# Shaping a minibinder against a phage integrase domain

The target is a *Clostridium* protein containing a phage integrase N-terminal SAM-like domain, and the sequence used here may be just one domain of it. Its binding site is a mostly helical surface with an adjoining loop, where isoleucines and tyrosines lie among positively charged side chains.

Target sequence: MSELRNKMKMYMELKGYSSITIKYYLRNISNFAKFYNKSPQLLGEKEINGYLYYCITEKQLTERSVNIIYSTLKLLYTKILM

Starting minibinder, 81 residues: QDYSNMSFEEVLTAAIERAKEEIRTSSPEDAPRALLSLMEEFMSKAKNVSEEEKDEIMDILFDLFTDELAEAFEAEARENQ

All structures here are predicted by computer, and every outcome is calculated from the modelled interface rather than measured. Each variant makes replacements in the best design so far and is compared with it.

## The surface around target Ile20 and Tyr24

The first variant combines p.Met39Arg and p.Asp63Asn. Binder Met39, in helix 2, rests on target Ile20, while Asp63, in helix 3, forms a salt bridge with target Arg27. The variant scores far below the starting design. No reliable binding arrangement emerges; a charge beside isoleucine and a lost ion pair are both plausible costs.

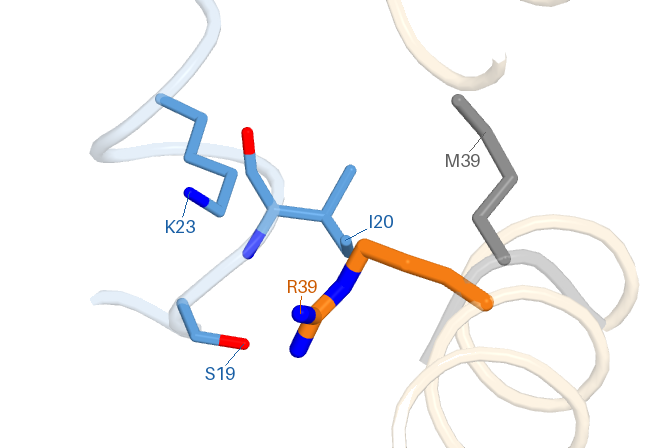
The p.Met39Arg variant overlaid on the earlier pose near target Ser19, Ile20 and Lys23, with the old side chain gray, the new one orange and target residues blue. Each close-up shows one of several predicted models, with close polar atoms joined by dashes; a bond that most other predictions lack is treated as absent in the text.

In helix 4, p.Glu71Lys reverses a charge paired with target Arg64, and p.Phe73Val removes a ring lying against target Thr21, Tyr24 and Ile68. Predicted affinity is higher, and both replacements are kept. Val73 retains those neighbours and adds target Tyr25, while Lys71 touches Arg64 without a salt bridge. Valine may fit the surface better, though neither replacement is tested alone.

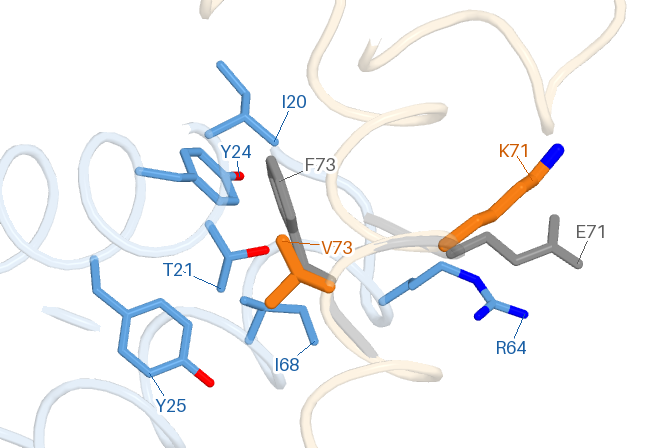
Replacements p.Phe73Val and p.Glu71Lys beside target Thr21, Tyr24, Tyr25, Arg64 and Ile68.

Next, p.Asp63Ala removes a partner of target Arg27, and p.Thr66Pro alters a helix 4 residue that grazes target Tyr24 and Ser65. The calculation strongly disfavors the pair. Neither new residue holds a steady contact, and binder Phe62 loses target Lys23 and Arg27. Proline may distort the helix, compounding the lost salt bridge.

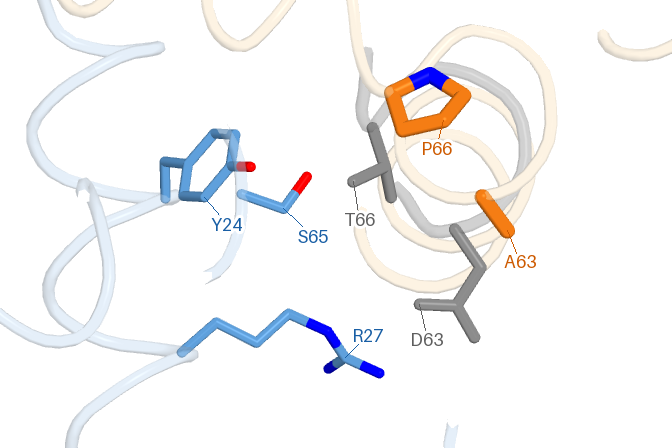
Replacements p.Thr66Pro and p.Asp63Ala with target Tyr24, Arg27 and Ser65.

Binder Phe62, in helix 3, lies against target Ile20, Lys23, Tyr24 and Arg27, and Asn80, in helix 4, touches target Tyr17. With p.Phe62Pro and p.Asn80Phe, predicted affinity is much lower. The binder cannot be placed with confidence, perhaps because proline both removes a broad packing surface and interrupts helical hydrogen bonding.

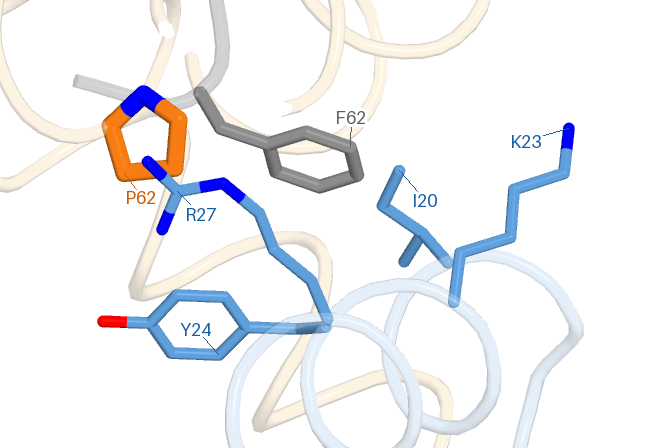
The p.Phe62Pro replacement overlaid on the earlier pose, with target Ile20, Lys23, Tyr24 and Arg27.

## Target Ser18, Lys23 and their neighbours

Another variant pairs p.Met39Leu, facing target Ile20, with p.Glu76Asp in helix 4. The glutamate touches target Tyr17 and hydrogen-bonds to target Ser18 and Thr21. This variant scores far above the best design so far and takes its place. Leu39 still meets Ile20, and Asp76 keeps the hydrogen bonds with less packing. New salt bridges join binder Asp55 to target Arg5 and binder Asp67 to target Arg64. Less flexible side chains may hold their contacts at lower cost, but the credit cannot be divided between them.

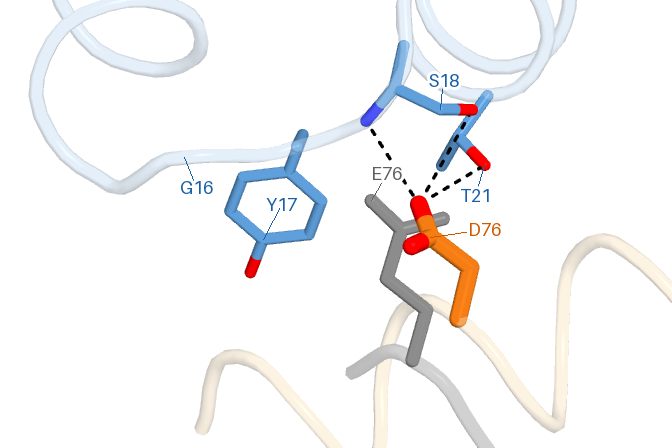
The p.Glu76Asp replacement beside target Gly16, Tyr17, Ser18 and Thr21.

With p.Phe62Gln and p.Ala70Lys, the ring spanning target Ile20 to Arg27 becomes an amide, and a small helix 4 residue against target Arg64 becomes long and positive. Predicted affinity drops sharply. The model finds no dependable pose, which could reflect lost nonpolar packing, repulsion from Arg64, or both.

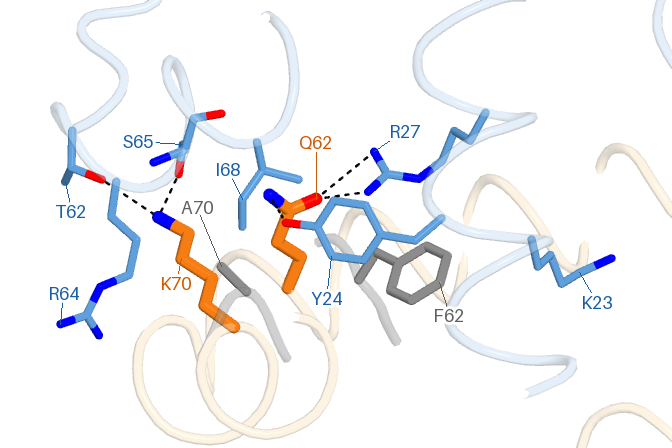
Replacements p.Phe62Gln and p.Ala70Lys with target Lys23, Tyr24, Arg27 and Arg64.

On its own, p.Met58Phe enlarges a helix 3 residue touching target Ile20 and Lys23. It is heavily disfavored by the calculation. Phe58 keeps both contacts, but binder Phe62 loses Lys23 and binder Glu74 no longer packs against target Arg64. The rigid ring may crowd a space to which methionine adapts.

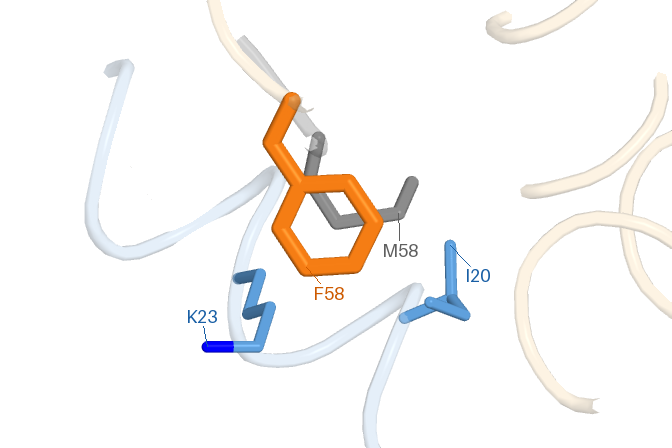
The p.Met58Phe replacement next to target Ile20 and Lys23.

In helix 3, p.Asp55Val removes the acid bridging target Arg5 and Lys23, while p.Asp76Glu lengthens the helix 4 partner of target Ser18 and Thr21. The result scores far below the best design so far. Its placement is uncertain. Since Glu76 forms hydrogen bonds in earlier designs, the missing salt bridges are a reasonable suspect, although both changes may contribute.

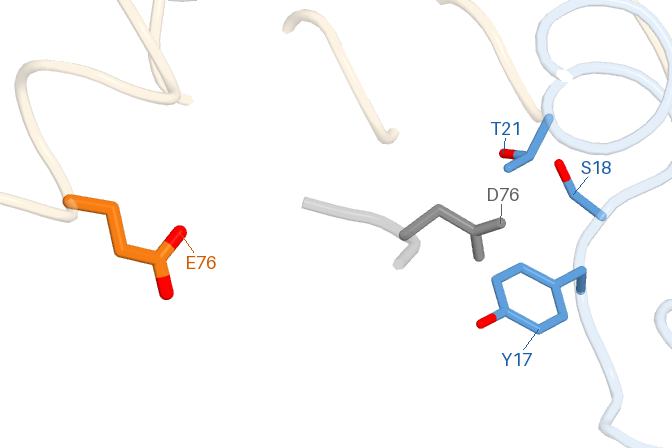
The p.Asp76Glu replacement overlaid on the earlier pose, near target Tyr17, Ser18 and Thr21.

The same bridging acid changes in p.Asp55Tyr, alongside p.Gln81Ala in the binder's tail, where glutamine hydrogen-bonds to target Tyr17. Predicted affinity is far lower. Tyr55 hydrogen-bonds to target Arg5 and leans on target Lys23, while Ala81 only brushes Tyr17. Neutral contacts may be poor substitutes for charge pairing, and the tail's hydrogen bond is also gone.

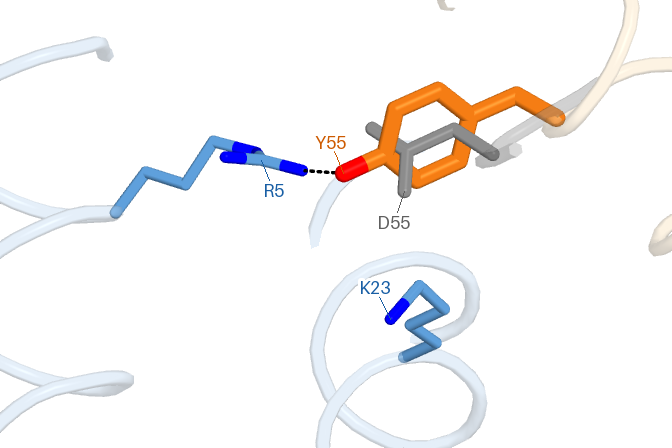
The p.Asp55Tyr replacement with target Arg5 and Lys23.

## From the target's loop to its Arg64

Binder Asn80 lies against target Gly16 and Tyr17, and p.Asn80His gives it a polar ring. The calculation favors this variant, which becomes the best design so far. His80 keeps both contacts and adds a hydrogen bond to the Gly16 backbone, while binder Asp76 gains packing against target Ser18. Histidine probably suits this loop because it can both pack and bond to exposed backbone.

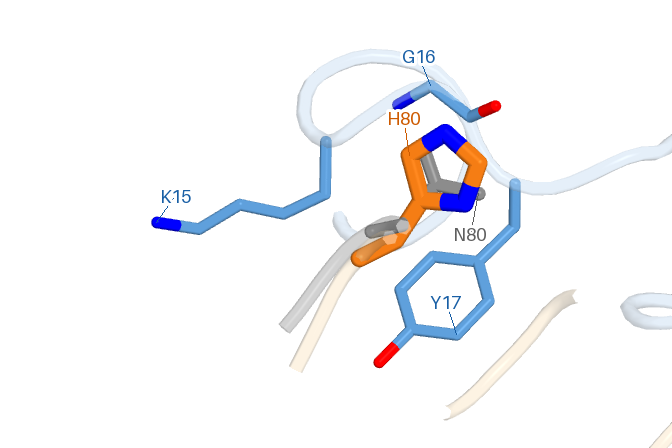
The p.Asn80His replacement beside target Lys15, Gly16 and Tyr17.

Two binder residues that share target Ile20 change in p.Leu39Glu and p.Phe62Trp. The pair scores far below the His80 design. No convincing complex forms in the model, possibly because glutamate is costly to bury or tryptophan is too bulky.

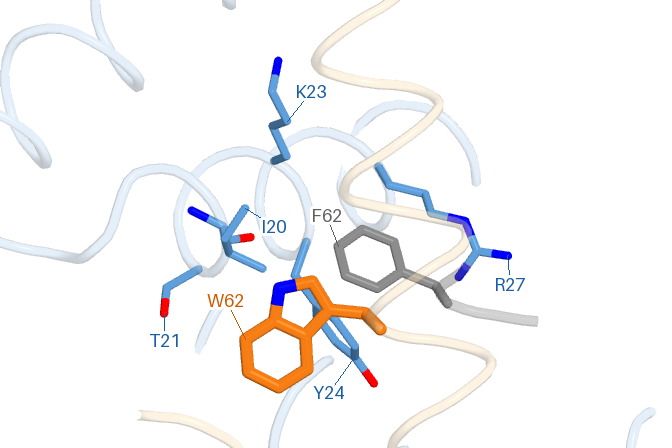
The p.Phe62Trp replacement overlaid on the earlier pose, with target Ile20, Lys23, Tyr24 and Arg27.

Next, p.Lys71Asp reverses the positive charge beside target Arg64, and p.Val73Phe restores the ring where valine touches target Thr21, Tyr24, Tyr25 and Ile68. Predicted affinity falls steeply. Asp71 gains a salt bridge with Arg64, but Phe73 trades Tyr25 for target Ile20, and binder Asp55 loses its bridge to target Arg5. Together with the earlier variant at these positions, this suggests that fit at 73 may outweigh charge pairing at 71.

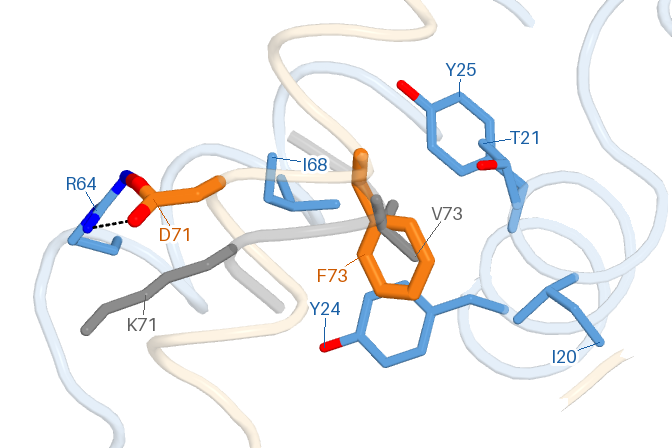
Replacements p.Val73Phe and p.Lys71Asp among target Ile20, Tyr24, Tyr25, Arg64 and Ile68.

Two helix 4 acids, each paired with target Arg64, change in p.Asp67Glu and p.Glu74Gln. Predicted affinity is essentially unchanged, and the variant is not adopted. Glu67 keeps its salt bridge, while Gln74 hydrogen-bonds to Arg64 and touches target Ile68, which may offset its lost charge.

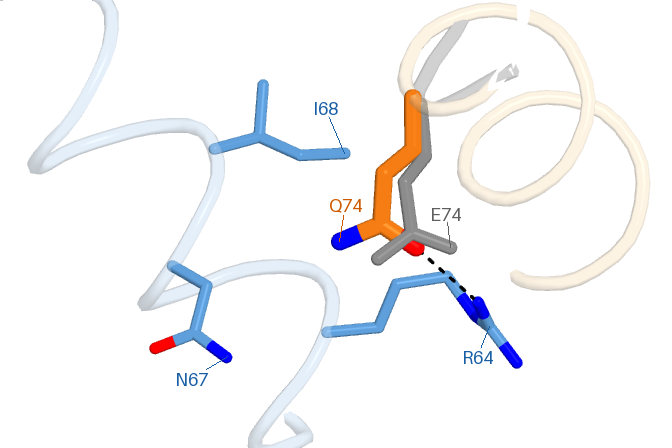
The p.Glu74Gln replacement near target Arg64, Asn67 and Ile68.

## The target's helical face and its charged edges

The replacement p.Phe62Tyr adds a hydroxyl to the ring contacting target Ile20, Lys23, Tyr24 and Arg27. It scores below the best design so far. Tyr62 retains only Tyr24 and Arg27, suggesting that the ring shifts to accommodate its polar tip.

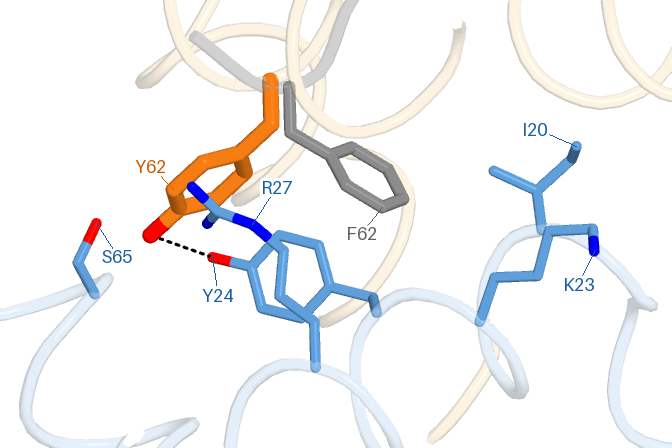
The p.Phe62Tyr replacement with target Ile20, Lys23, Tyr24, Arg27 and Ser65.

Binder Met43, in helix 2, skims target Ile20, and Lys54, in helix 3, hardly reaches target Lys23. Combining p.Met43Lys and p.Lys54Glu is strongly disfavored by the calculation. The pose becomes unreliable, a result that such marginal contacts do not explain.

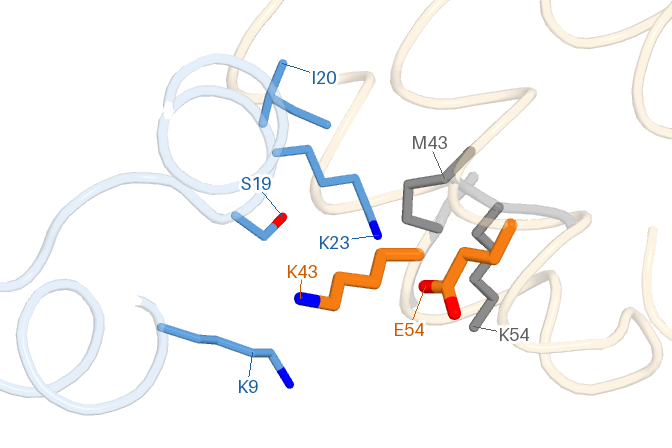
Replacements p.Met43Lys and p.Lys54Glu overlaid on the earlier pose, with target Lys9, Ser19, Ile20 and Lys23.

Around target Arg64, p.Lys71Arg changes a positive neighbour and p.Glu74Leu replaces a salt-bridge partner. Predicted affinity is lower. Arg71 still places like charges together, and Leu74 touches target Arg64 and Ile68. Unlike glutamine, leucine offers arginine no hydrogen bond, which may account for the decline.

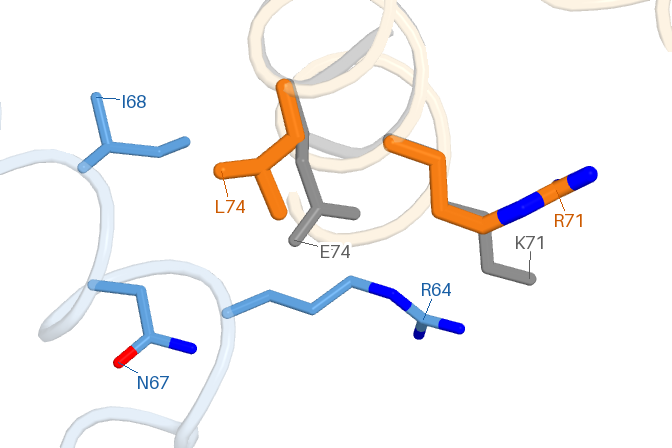
Replacements p.Glu74Leu and p.Lys71Arg near target Arg64, Asn67 and Ile68.

In helix 4, p.Ala77Lys lengthens a residue in faint contact with target Tyr17 and Tyr25. The variant scores far below the best design so far. Lys77 hydrogen-bonds to target Ser71, but binder Val73 loses Tyr25 and binder Asp76 loses its packing against target Ser18. The long side chain probably disturbs the seating of the helix.

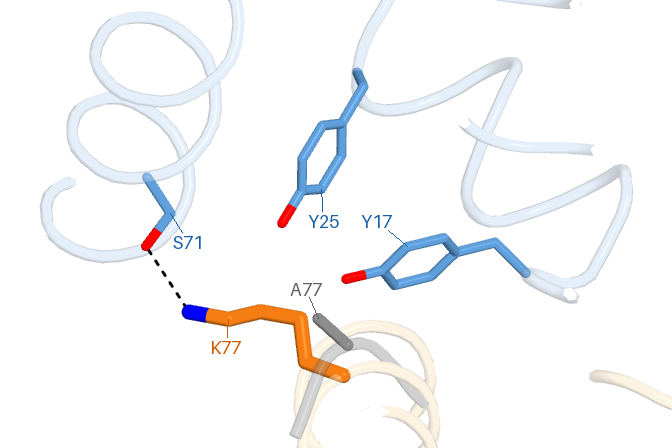
The p.Ala77Lys replacement with target Tyr17, Tyr25 and Ser71.

Back in helix 2, p.Leu39Ala trims a side chain resting on target Ile20. Predicted affinity is much lower. Ala39 makes no lasting contact, suggesting that this position needs reach as well as nonpolar character.

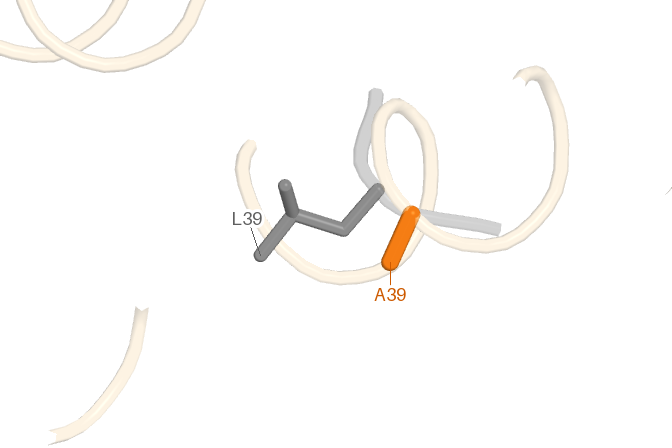
The p.Leu39Ala replacement, with the old binder overlaid on the new pose and no target residue close enough to draw.

Both helix 3 acids paired with target Arg27 change in p.Asp59Glu and p.Asp63Leu. The calculation disfavors this by a wide margin. Neither new residue keeps a steady contact, the binder shifts, and its Phe62 leaves target Ile20. The aspartates likely help hold the helix in register.

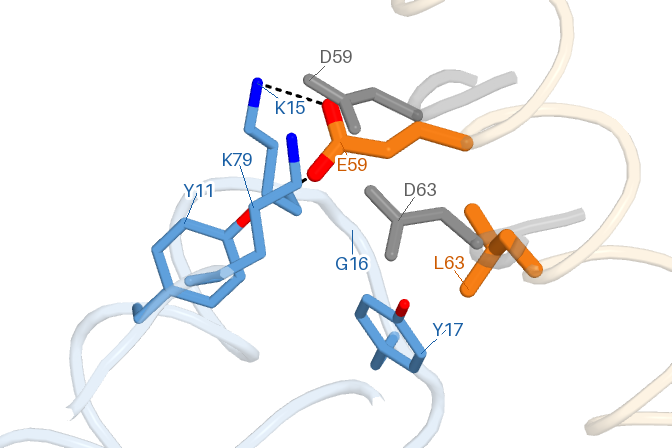
Replacements p.Asp59Glu and p.Asp63Leu, with the old binder overlaid on the new pose and target Tyr11, Lys15, Gly16, Tyr17 and Lys79 drawn.

## The whole interface

The best design overall carries p.Met39Leu, p.Glu71Lys, p.Phe73Val, p.Glu76Asp and p.Asn80His. It scores far above the start, and its interface is predicted with confidence.

Final sequence: QDYSNMSFEEVLTAAIERAKEEIRTSSPEDAPRALLSLLEEFMSKAKNVSEEEKDEIMDILFDLFTDELAKAVEADAREHQ

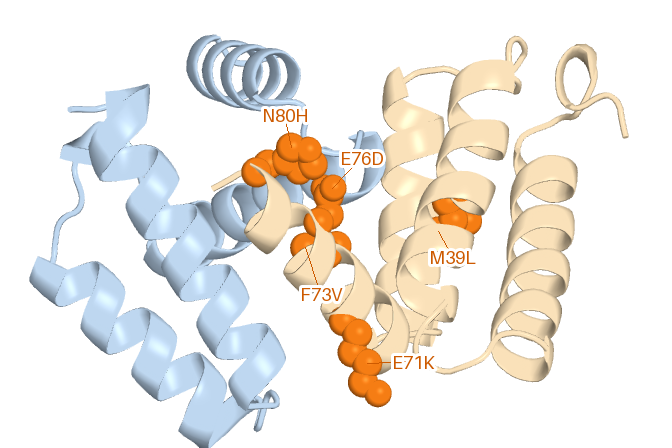
The final complex, with the target pale blue, the binder pale orange and side chains that differ from the start as orange spheres.

The predictions favor a closely fitted nonpolar centre, with binder Leu39, Met58 and Phe62 around target Ile20. Beside it, they favor acids: binder Asp55 for target Arg5 and Lys23, and binder Asp59 and Asp63 for target Arg27, although these are changed only in paired replacements.

Along binder helix 4, the preferred combination has compact Val73 against the target's tyrosines, Asp76 bonding to target Ser18 and Thr21, small Ala77, and His80 reaching the target's loop backbone. Target Arg64 is more accommodating, accepting either acid at binder position 67, glutamate or glutamine at 74, and even lysine at 71.

The calculations argue against charged or polar groups in the nonpolar centre, proline in the contacting helices, extra bulk at binder positions 58, 73 and 77, and removal of the helix 3 acids that pair with the target. A new hydrogen bond or salt bridge need not raise predicted affinity if the surrounding packing suffers.